Target, a LysR substrate-binding domain-containing protein: MPRVSNHANVRNVGARHRLQLTDLEEVTCAAPTCLERFGTPQNIDALKGHQMIWFRSTATGSILPLEFVQNGILRTVSLPTPITVSGADTLAHCARLGLGIIQKPRYSAAEDLAAGRLIELLSDTPPAPSPVSIFYPRDRYLSPRVRVFIDWAVKAFSHQ

Starting nanobody, numbered sequentially along the chain: EVQLVESGGGLVQPGGSLRLSCAASGRISGIFASGWYRQAPGKGRELVAGITSSGSTTGYADSVKGRFTISRDNAKNTLYLQMNSLRPEDTAVYYCAFLELIGPPYGYYLPLYWGQGTLVTVSS

Folding the sequences together gives this model.
């Protein structure tokens, strides 16, 4: 893994340095066809009877529950799934097909939300923001030129 | 797996214009940001322009502000650089770069991809 990656645990032998760059706002969303089939949930408790698309972490092998922040308290919900995916593009594609509820960064959903391909749900109880990190080999450092691009991009996303 | 191919370079007179393209092939899960670098002879690579995946935020090196415009077409996974009012100082190999966003859980990671470069020569 010589490329930059978001690994949850860097304590392992041959570990890489982790550099946390920023947090990304996340959204809960589903396609109109999903909502036609299962209803539009108005609160977290109304998720009973719905399904989600399970995302399997390539870093941990774990399936991610849906997460919500309600009154400053993190709450997690697991729902049944018709499909498990491990890529962000595949997650979004399956959601657009109406297969279930997902959570993803707002910036990456913006086009689908504007076009009505995905509908934001439960906006009063959003997920916690997600950290964005790079990993690089312990015996190296980031090139200054690479760092300039990353810093610019992170700053630009912080005002989104 | 992801490959970036630049095109549109060439020889142009001072004051002229060129439009660079960078086509991405392969599967891209998501884009965090994209940009153009250039490397003049005997110098290091410098960031010329950047654009966020939202498409609304752009940034430019002071030396190219007002002359260069970065843009992208998400449907084609293509990045562009419109270069106007070119100067001899703009002579360089131009490289595109993509920061892909991959994840979650517990956050995201940002693999960086580079193209092979396209030469721009500004000479009378």
């Amino acid at each position: 893994m010589p490329r930059v990656s978001n690994h949850a645990n860097v304590r392992n032998v041959g570990a890489r340095h982790r550099l946390q760059l920023t947090d990304l706002e996340e959204v809960t969303c589903a396609a109109p066809t999903c909502l036609e089939r299962f209803g539009t949930p108005q609160n977290i408790d109304a998720l009973k009877g719905h399904q989600m698309i399970w995302f399997r972490s390539t870093a941990t092998g774990s399936i991610l529950p849906l997460e919500f922040v309600q009154n400053g308290i993190l709450r997690t919900v697991s729902l049944p799934t018709p499909i498990t995916v491990s890529g962000a593009d595949t997650l979004a594609h399956c959601a657009r097909l109406g297969l279930g509820i997902i959570q993803k960064p707002r910036y990456s959903a913006a086009e689908d939300l504007a076009a009505g391909r995905l509908i934001e749900l439960l906006s009063d109880t959003p997920p916690a923001p997600s950290p964005v990190s790079i990993f690089y080999p312990r015996d190296r450092y980031l090139s200054p030129r690479v760092r300039v691009f990353i810093d610019w991009a992170v700053k630009a996303f912080s005002h989104q | 797996e992801v490959q970036l191919v630049e095109s549109g370079g060439g020889l142009v007179q001072p004051g002229g214009s060129l439009r660079l393209s960078c086509a991405a092939s392969g599967r891209i899960s998501g884009i965090f940001a994209s940009g153009w670098y250039r490397q003049a002879p005997g110098k290091g690579r410098e960031l010329v322009a950047g654009i966020t995946s939202s498409g609304s935020t752009t940034g430019y090196a002071d030396s190219v502000k007002g002359r260069f415009t970065i843009s992208r077409d998400n449907a084609k996974n293509t990045l562009y650089l419109q270069m106007n009012s070119l100067r001899p100082e703009d002579t360089a190999v131009y490289y595109c770069a993509f920061l892909e966003l991959i994840g979650p859980p517990y956050g995201y990671y940002l693999p960086l991809y580079w193209g092979q470069g396209t030469l721009v020569t500004v000479s009378s």

All structures and binding effects were computed rather than measured.

## Variant 1

Taken as a set, T52→N + T58→R + L110→Y was predicted to disfavor binding. In the starting design, binder T52 in CDR2 lay against target F157, binder T58 grazed target W152, and binder L110 in CDR3 rested on target V132 and I134. The variant could not be placed reliably. Tyrosine may have fitted the aliphatic patch less well than leucine, but no single mutation could be blamed.

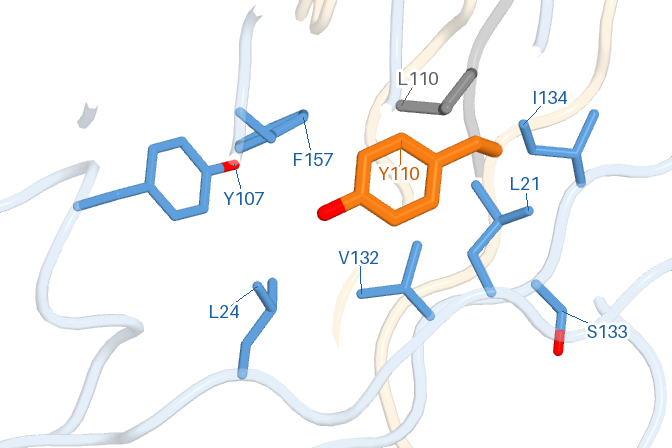
L110→Y near target V132 and I134, with the old side chain gray, the new one orange and target residues blue. Only one of the repeated predictions is pictured each time, with dashes for its possible hydrogen bonds; only those that persist from model to model count as bonds in the text.

## Variant 2

With A97→P in place, the binder was predicted to hold the target as before. At the base of CDR3, proline packed against target F149, which alanine had only brushed, while binder S29 lost its backbone hydrogen bond with target D89. These changes may have offset each other, and the starting design remained the parent sequence.

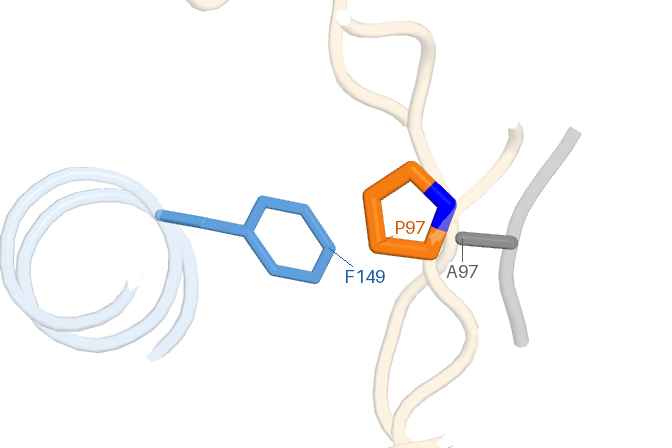
A97→P beside target F149.

## Variant 3

The G50→W + I102→L + L112→Y mutant looked equivalent to the parent sequence in the predictions and was not kept. Binder W50 covered target W152, K155, A156 and H159, where glycine had scarcely reached W152, and binder L102 only skimmed target H7. Binder Y112 kept target F149 but exchanged V146 for N6 and I134. The binder also shifted, its A33 leaving target F149, so the added bulk seemed to rearrange the interface without improving it.

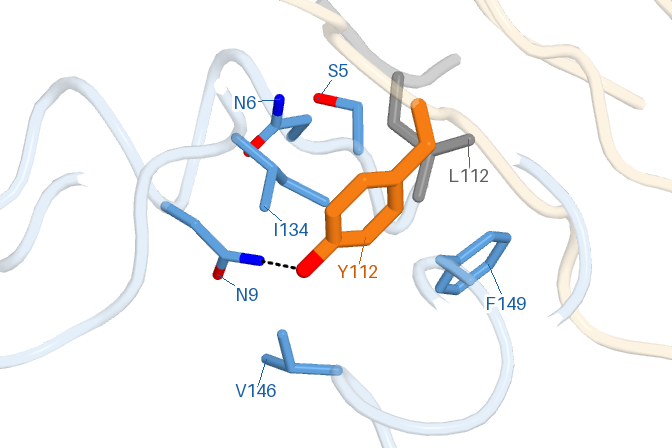
L112→Y among target N6, I134, V146 and F149.

## Variant 4

Judged against the parent sequence, L99→F conferred no clear change in predicted binding. Both side chains at this CDR3 position lay against target F149 and I150, suggesting that the patch accepted aliphatic and aromatic groups alike. Binder S29 also gained a backbone hydrogen bond with target A88. Leucine was retained.

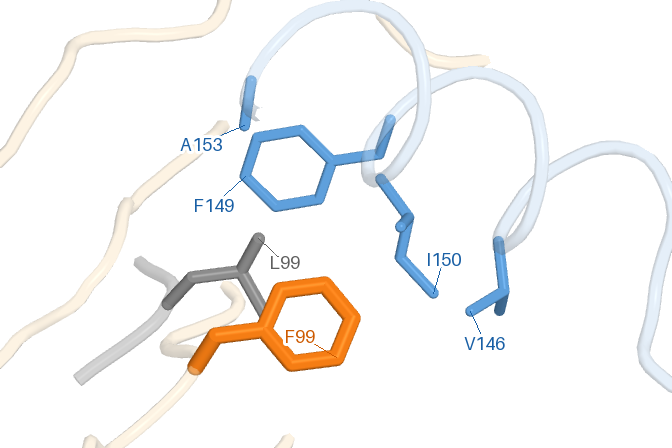
L99→F beside target F149 and I150.

## Variant 5

I28→M + A33→V + L112→I was predicted to be a setback and was discarded. Binder I28 had hardly met target D89, whereas binder A33 and L112 both sat on target F149, with the leucine also reaching target V146. No dependable binding mode emerged. Valine and isoleucine branch close to the backbone and may have crowded this target helix, although their effects were not separated.

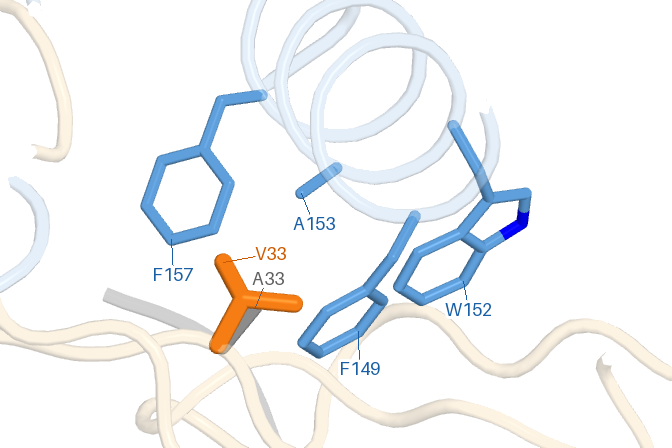
A33→V near target F149, W152 and A153, with the variant laid onto the earlier pose.

## Variant 6

Taken together, G50→M + L101→T + P104→Y appeared to weaken computed binding, and the parent sequence stood. Binder L101 had contacted target Y107, binder P104 had rested on target F55 and L64, and binder G50 had lain at the edge of target W152. The variant's placement was too uncertain to assign contacts. Lost hydrophobic surface at 101 or lost proline rigidity at 104 could have contributed.

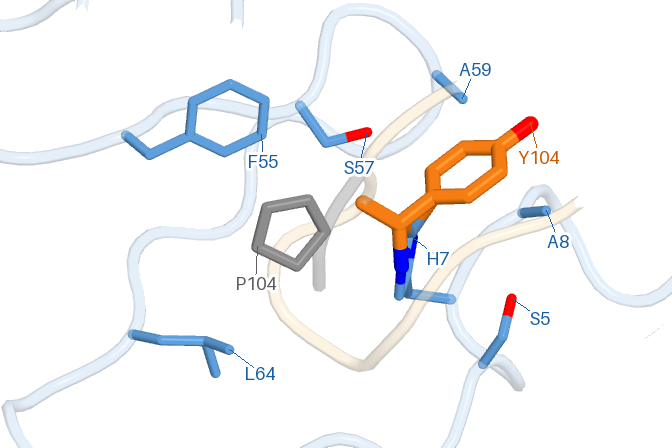
P104→Y near target F55, S57 and L64.

## Variant 7

Once I28→M + F32→K + I51→T was introduced, the binder was expected to bind more loosely. Binder I28 and I51 had made only marginal contacts, but F32 in CDR1 had nestled against target A153, V154 and F157. A charged lysine plausibly suited that nonpolar surface poorly, though no reliable complex was obtained to support this. The mutations were dropped.

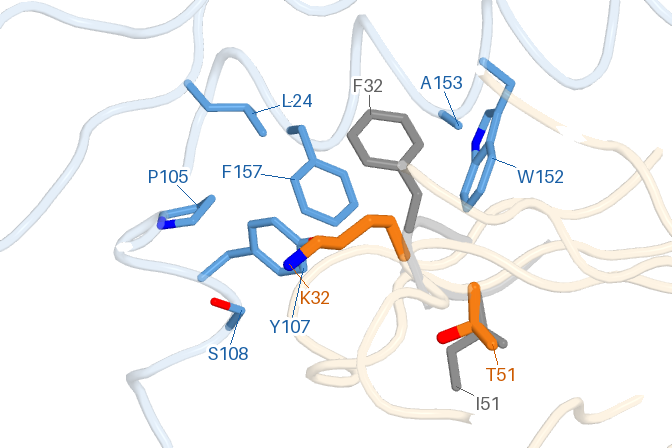
F32→K + I51→T near target W152, A153 and F157, with the variant laid onto the earlier pose.

## Variant 8

The S29→Q mutant looked like an improvement in predicted binding and became the parent sequence. Serine at this CDR1 position had formed a backbone hydrogen bond with target D89. Glutamine paired with the backbone of target A88 instead, lay against F55 and hydrogen-bonded to T58, so its longer polar side chain probably helped by reaching farther. Binder I102 also gained contact with target A59, while binder P104 left target F55.

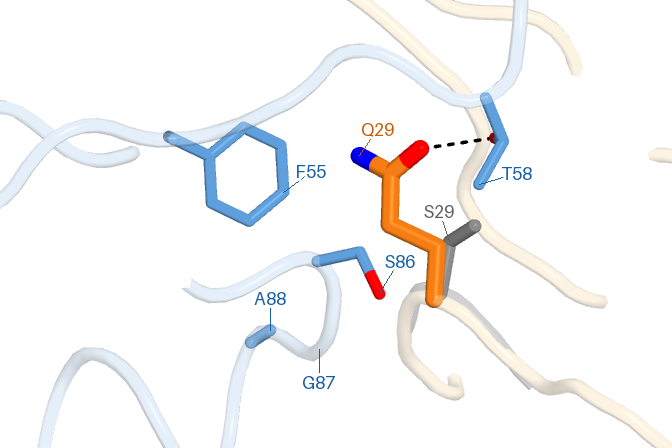
S29→Q near target F55, T58 and A88, with the old binder laid onto the new pose.

## Variant 9

Relative to the new parent sequence, P104→G left predicted binding about the same and was not adopted. Proline had contacted target L64 and made a backbone hydrogen bond to target S57, whereas glycine merely brushed target S5. Binder I102, P105 and Y109 also lost packing. The contacts did not explain why these losses were tolerated.

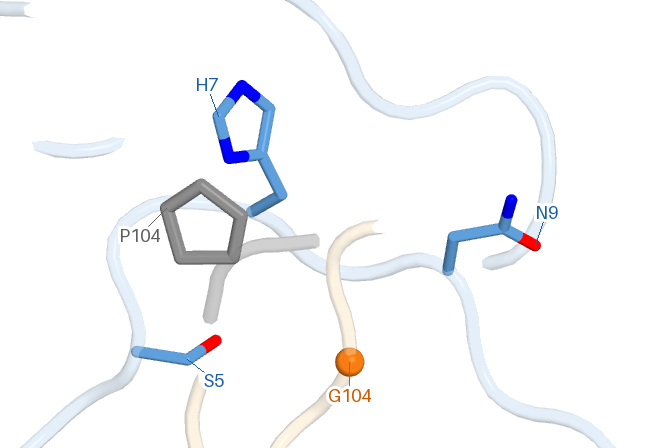
P104→G near target S5, H7 and N9, with the old binder laid onto the new pose.

## Variant 10

F32→I + T57→M + Y109→R was a predicted setback and was set aside. Binder I32 kept target F157 but lost A153 and V154, and binder R109 kept target F135 but lost V10. Binder M57 added target W152 to the existing contact with A156. The binder moved, and its Q29 lost target F55, T58 and A88. As in variant 7, the result was consistent with a preference for phenylalanine at 32, without isolating it.

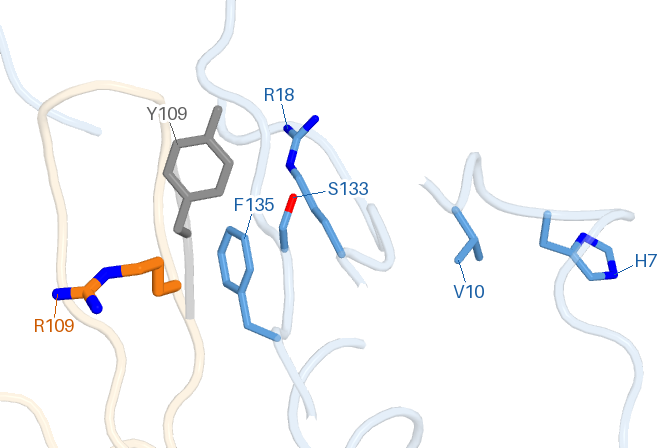
Y109→R near target V10 and F135.

## Variant 11

Taken on its own, G107→D appeared binding-neutral in the predictions and was not kept. Glycine in CDR3 had skimmed target S130 and P131. Aspartate formed a salt bridge with target R18 and hydrogen bonds with S5 and H7. However, the binder shifted and its Q29 again lost target F55, T58 and A88, which may have cancelled the benefit of the charge pair.

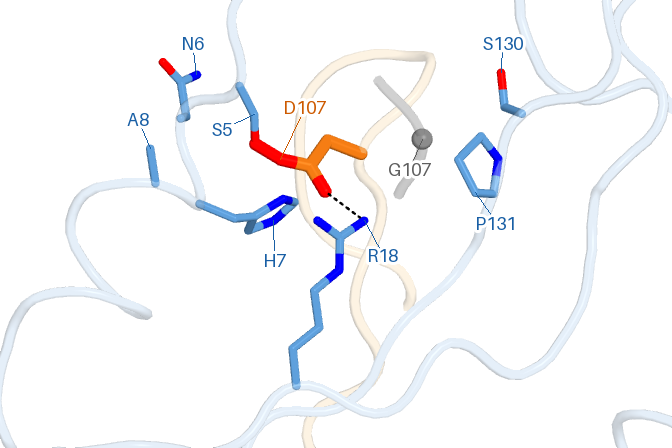
G107→D near target S5, H7 and R18.

## Variant 12

With Y106→R + G107→D + P111→R, the binder was predicted to bind far more tightly, and this variant became the parent sequence. Binder Y106 had only grazed target N6, whereas arginine formed a salt bridge with target E67 and hydrogen bonds with P65 and S130. Binder D107 paired with target R18, and neither residue at binder position 111 made a steady contact.

In CDR1, R27 gained a salt bridge with target D89 and a hydrogen bond to T90, while binder Q29 traded its earlier contacts for a different hydrogen bond to target A88. Complementary charges probably underlay the gain. Since G107→D alone had been neutral, at least one new arginine seemed necessary.

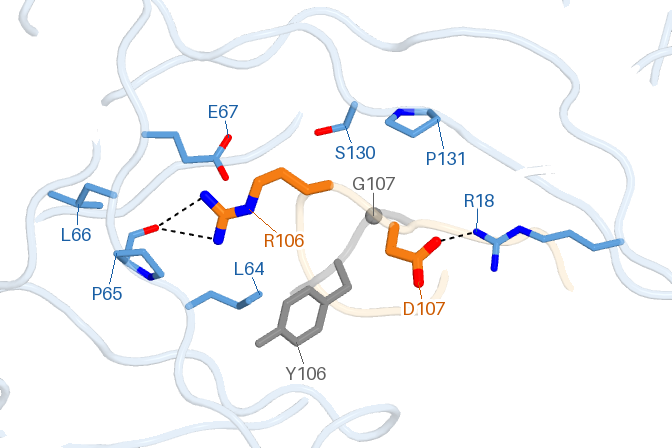
Y106→R + G107→D near target R18, P65 and E67, with the old binder laid onto the new pose.

## Variant 13

The Q29→S + S34→M + E100→D mutant looked about level with the parent sequence in computed binding and was not carried forward. Restoring binder S29 removed the hydrogen bond to target A88. Binder position 34 still only brushed target F149, and binder position 100 still had no steady partner. Glutamine at 29 may have mattered less once its contacts with target F55 and T58 were gone.

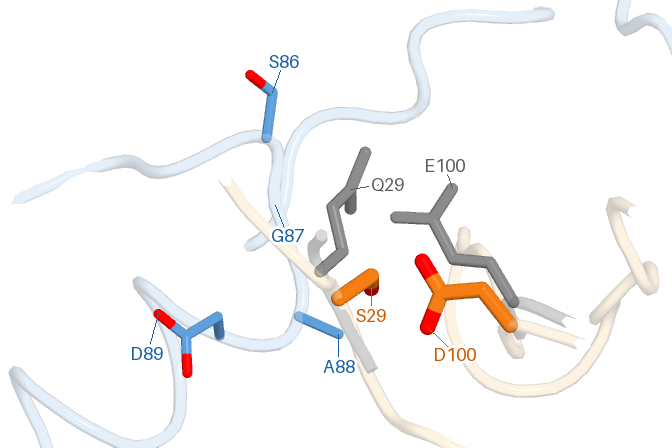
Q29→S + E100→D, with target A88 and D89 drawn.

## Variant 14

Judged against the parent sequence, A33→L conferred greatly diminished predicted binding and was rejected. Alanine had rested on target F149, and leucine additionally reached W152, A153 and F157. Yet binder F32 lost target A153, and binder Y37 and R27 lost their hydrogen bonds to target R145 and T90, respectively. The larger side chain probably wedged its neighbors away from the helix, a reading that also fitted the valine in variant 5.

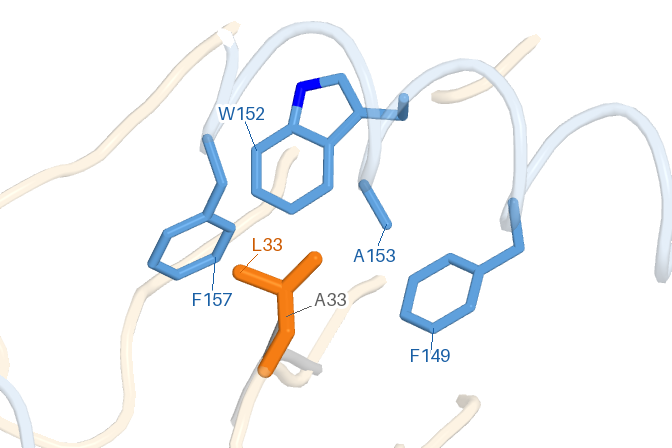
A33→L among target F149, W152, A153 and F157.

## Variant 15

S34→M + E100→D + P104→G was predicted to be an improvement and became the parent sequence. Binder positions 34 and 100 again made little or no contact, and G104 only skimmed target F55 and S57, where proline had packed. Binder P105 gained target S57, and the backbone of binder G30 hydrogen-bonded to target Y107. Glycine may have let CDR3 settle differently. However, it had been neutral in variant 9, as had variant 13 with the other two mutations, so the gain seemed to depend on context.

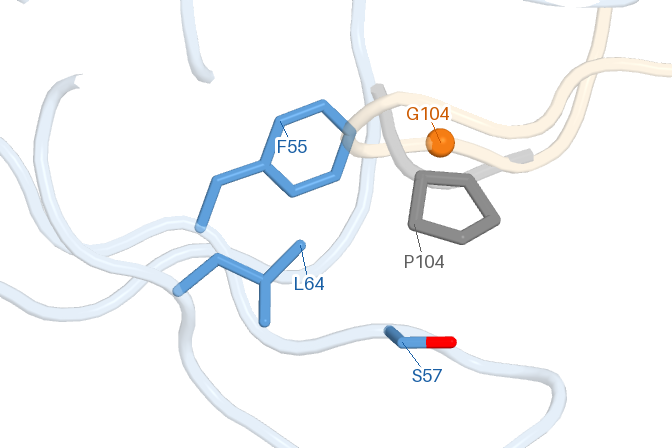
P104→G near target F55, S57 and L64.

## Variant 16

As a group, G35→V + P105→Y + Y108→L was predicted to disfavor binding strongly and was discarded. Binder V35 pressed on target F149 and W152, where glycine had scarcely met F149. Binder Y105 kept target L64 but exchanged F55 and S57 for Q103. Binder L108 lacked the tyrosine's packing against target P105 and its backbone hydrogen bonds with target P131 and S133. The binder shifted, and its R27 and G30 lost hydrogen bonds. Disrupted strand pairing and crowding at the helix were both plausible causes.

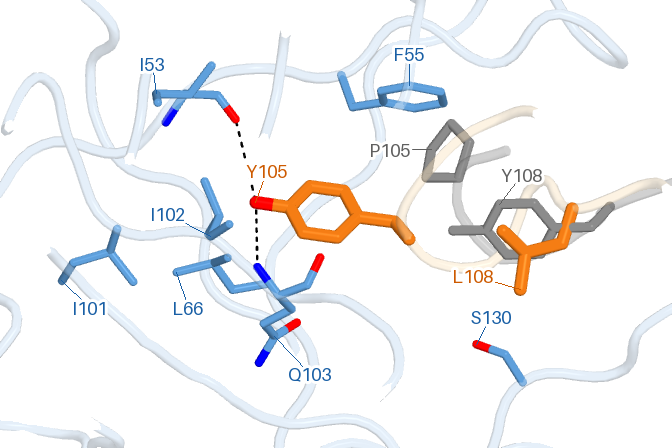
P105→Y + Y108→L near target F55, Q103 and S130.

## Final design and target preferences

Variant 15 was the best design overall and was predicted to bind far better than the start, with a confidently modelled interface. It carried S29→Q + S34→M + E100→D + P104→G + Y106→R + G107→D + P111→R.

Final sequence: EVQLVESGGGLVQPGGSLRLSCAASGRIQGIFAMGWYRQAPGKGRELVAGITSSGSTTGYADSVKGRFTISRDNAKNTLYLQMNSLRPEDTAVYYCAFLDLIGGPRDYYLRLYWGQGTLVTVSS

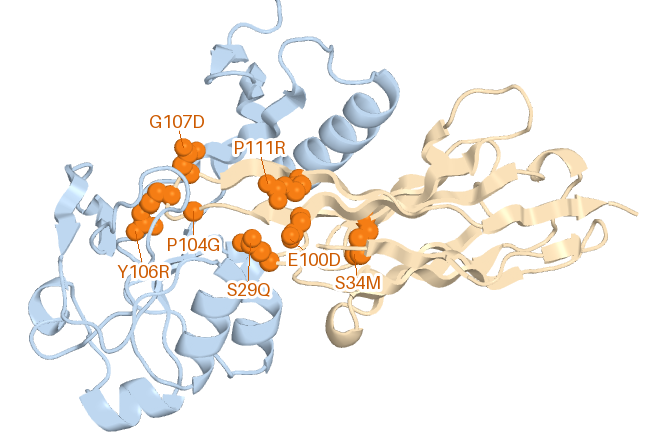
The final complex, with the target pale blue, the binder pale orange and side chains that differ from the start as orange spheres.

The predictions favored a close, largely hydrophobic fit along the target helix from R145 to F157, supplied by binder F32, A33, Y37, L47, L99 and L112. Position 33 was best kept small, whereas 99 accepted leucine or phenylalanine. In CDR3, the favored design placed L101 and L110 against target V132, set binder P105 against target F55 and L64, and paired the backbones of Y108 and L110 with the target strand at P131 and S133.

Around this core, the predictions favored complementary charges: binder R27 with target D89, binder R106 with target E26 and E67, and binder D107 with target R18. They disfavored bulk at binder position 33 and, less certainly because those mutations came in groups, replacement of binder F32, L101, P105, Y108 or L110. Larger side chains that gained contacts by displacing established ones brought no predicted benefit at the helix.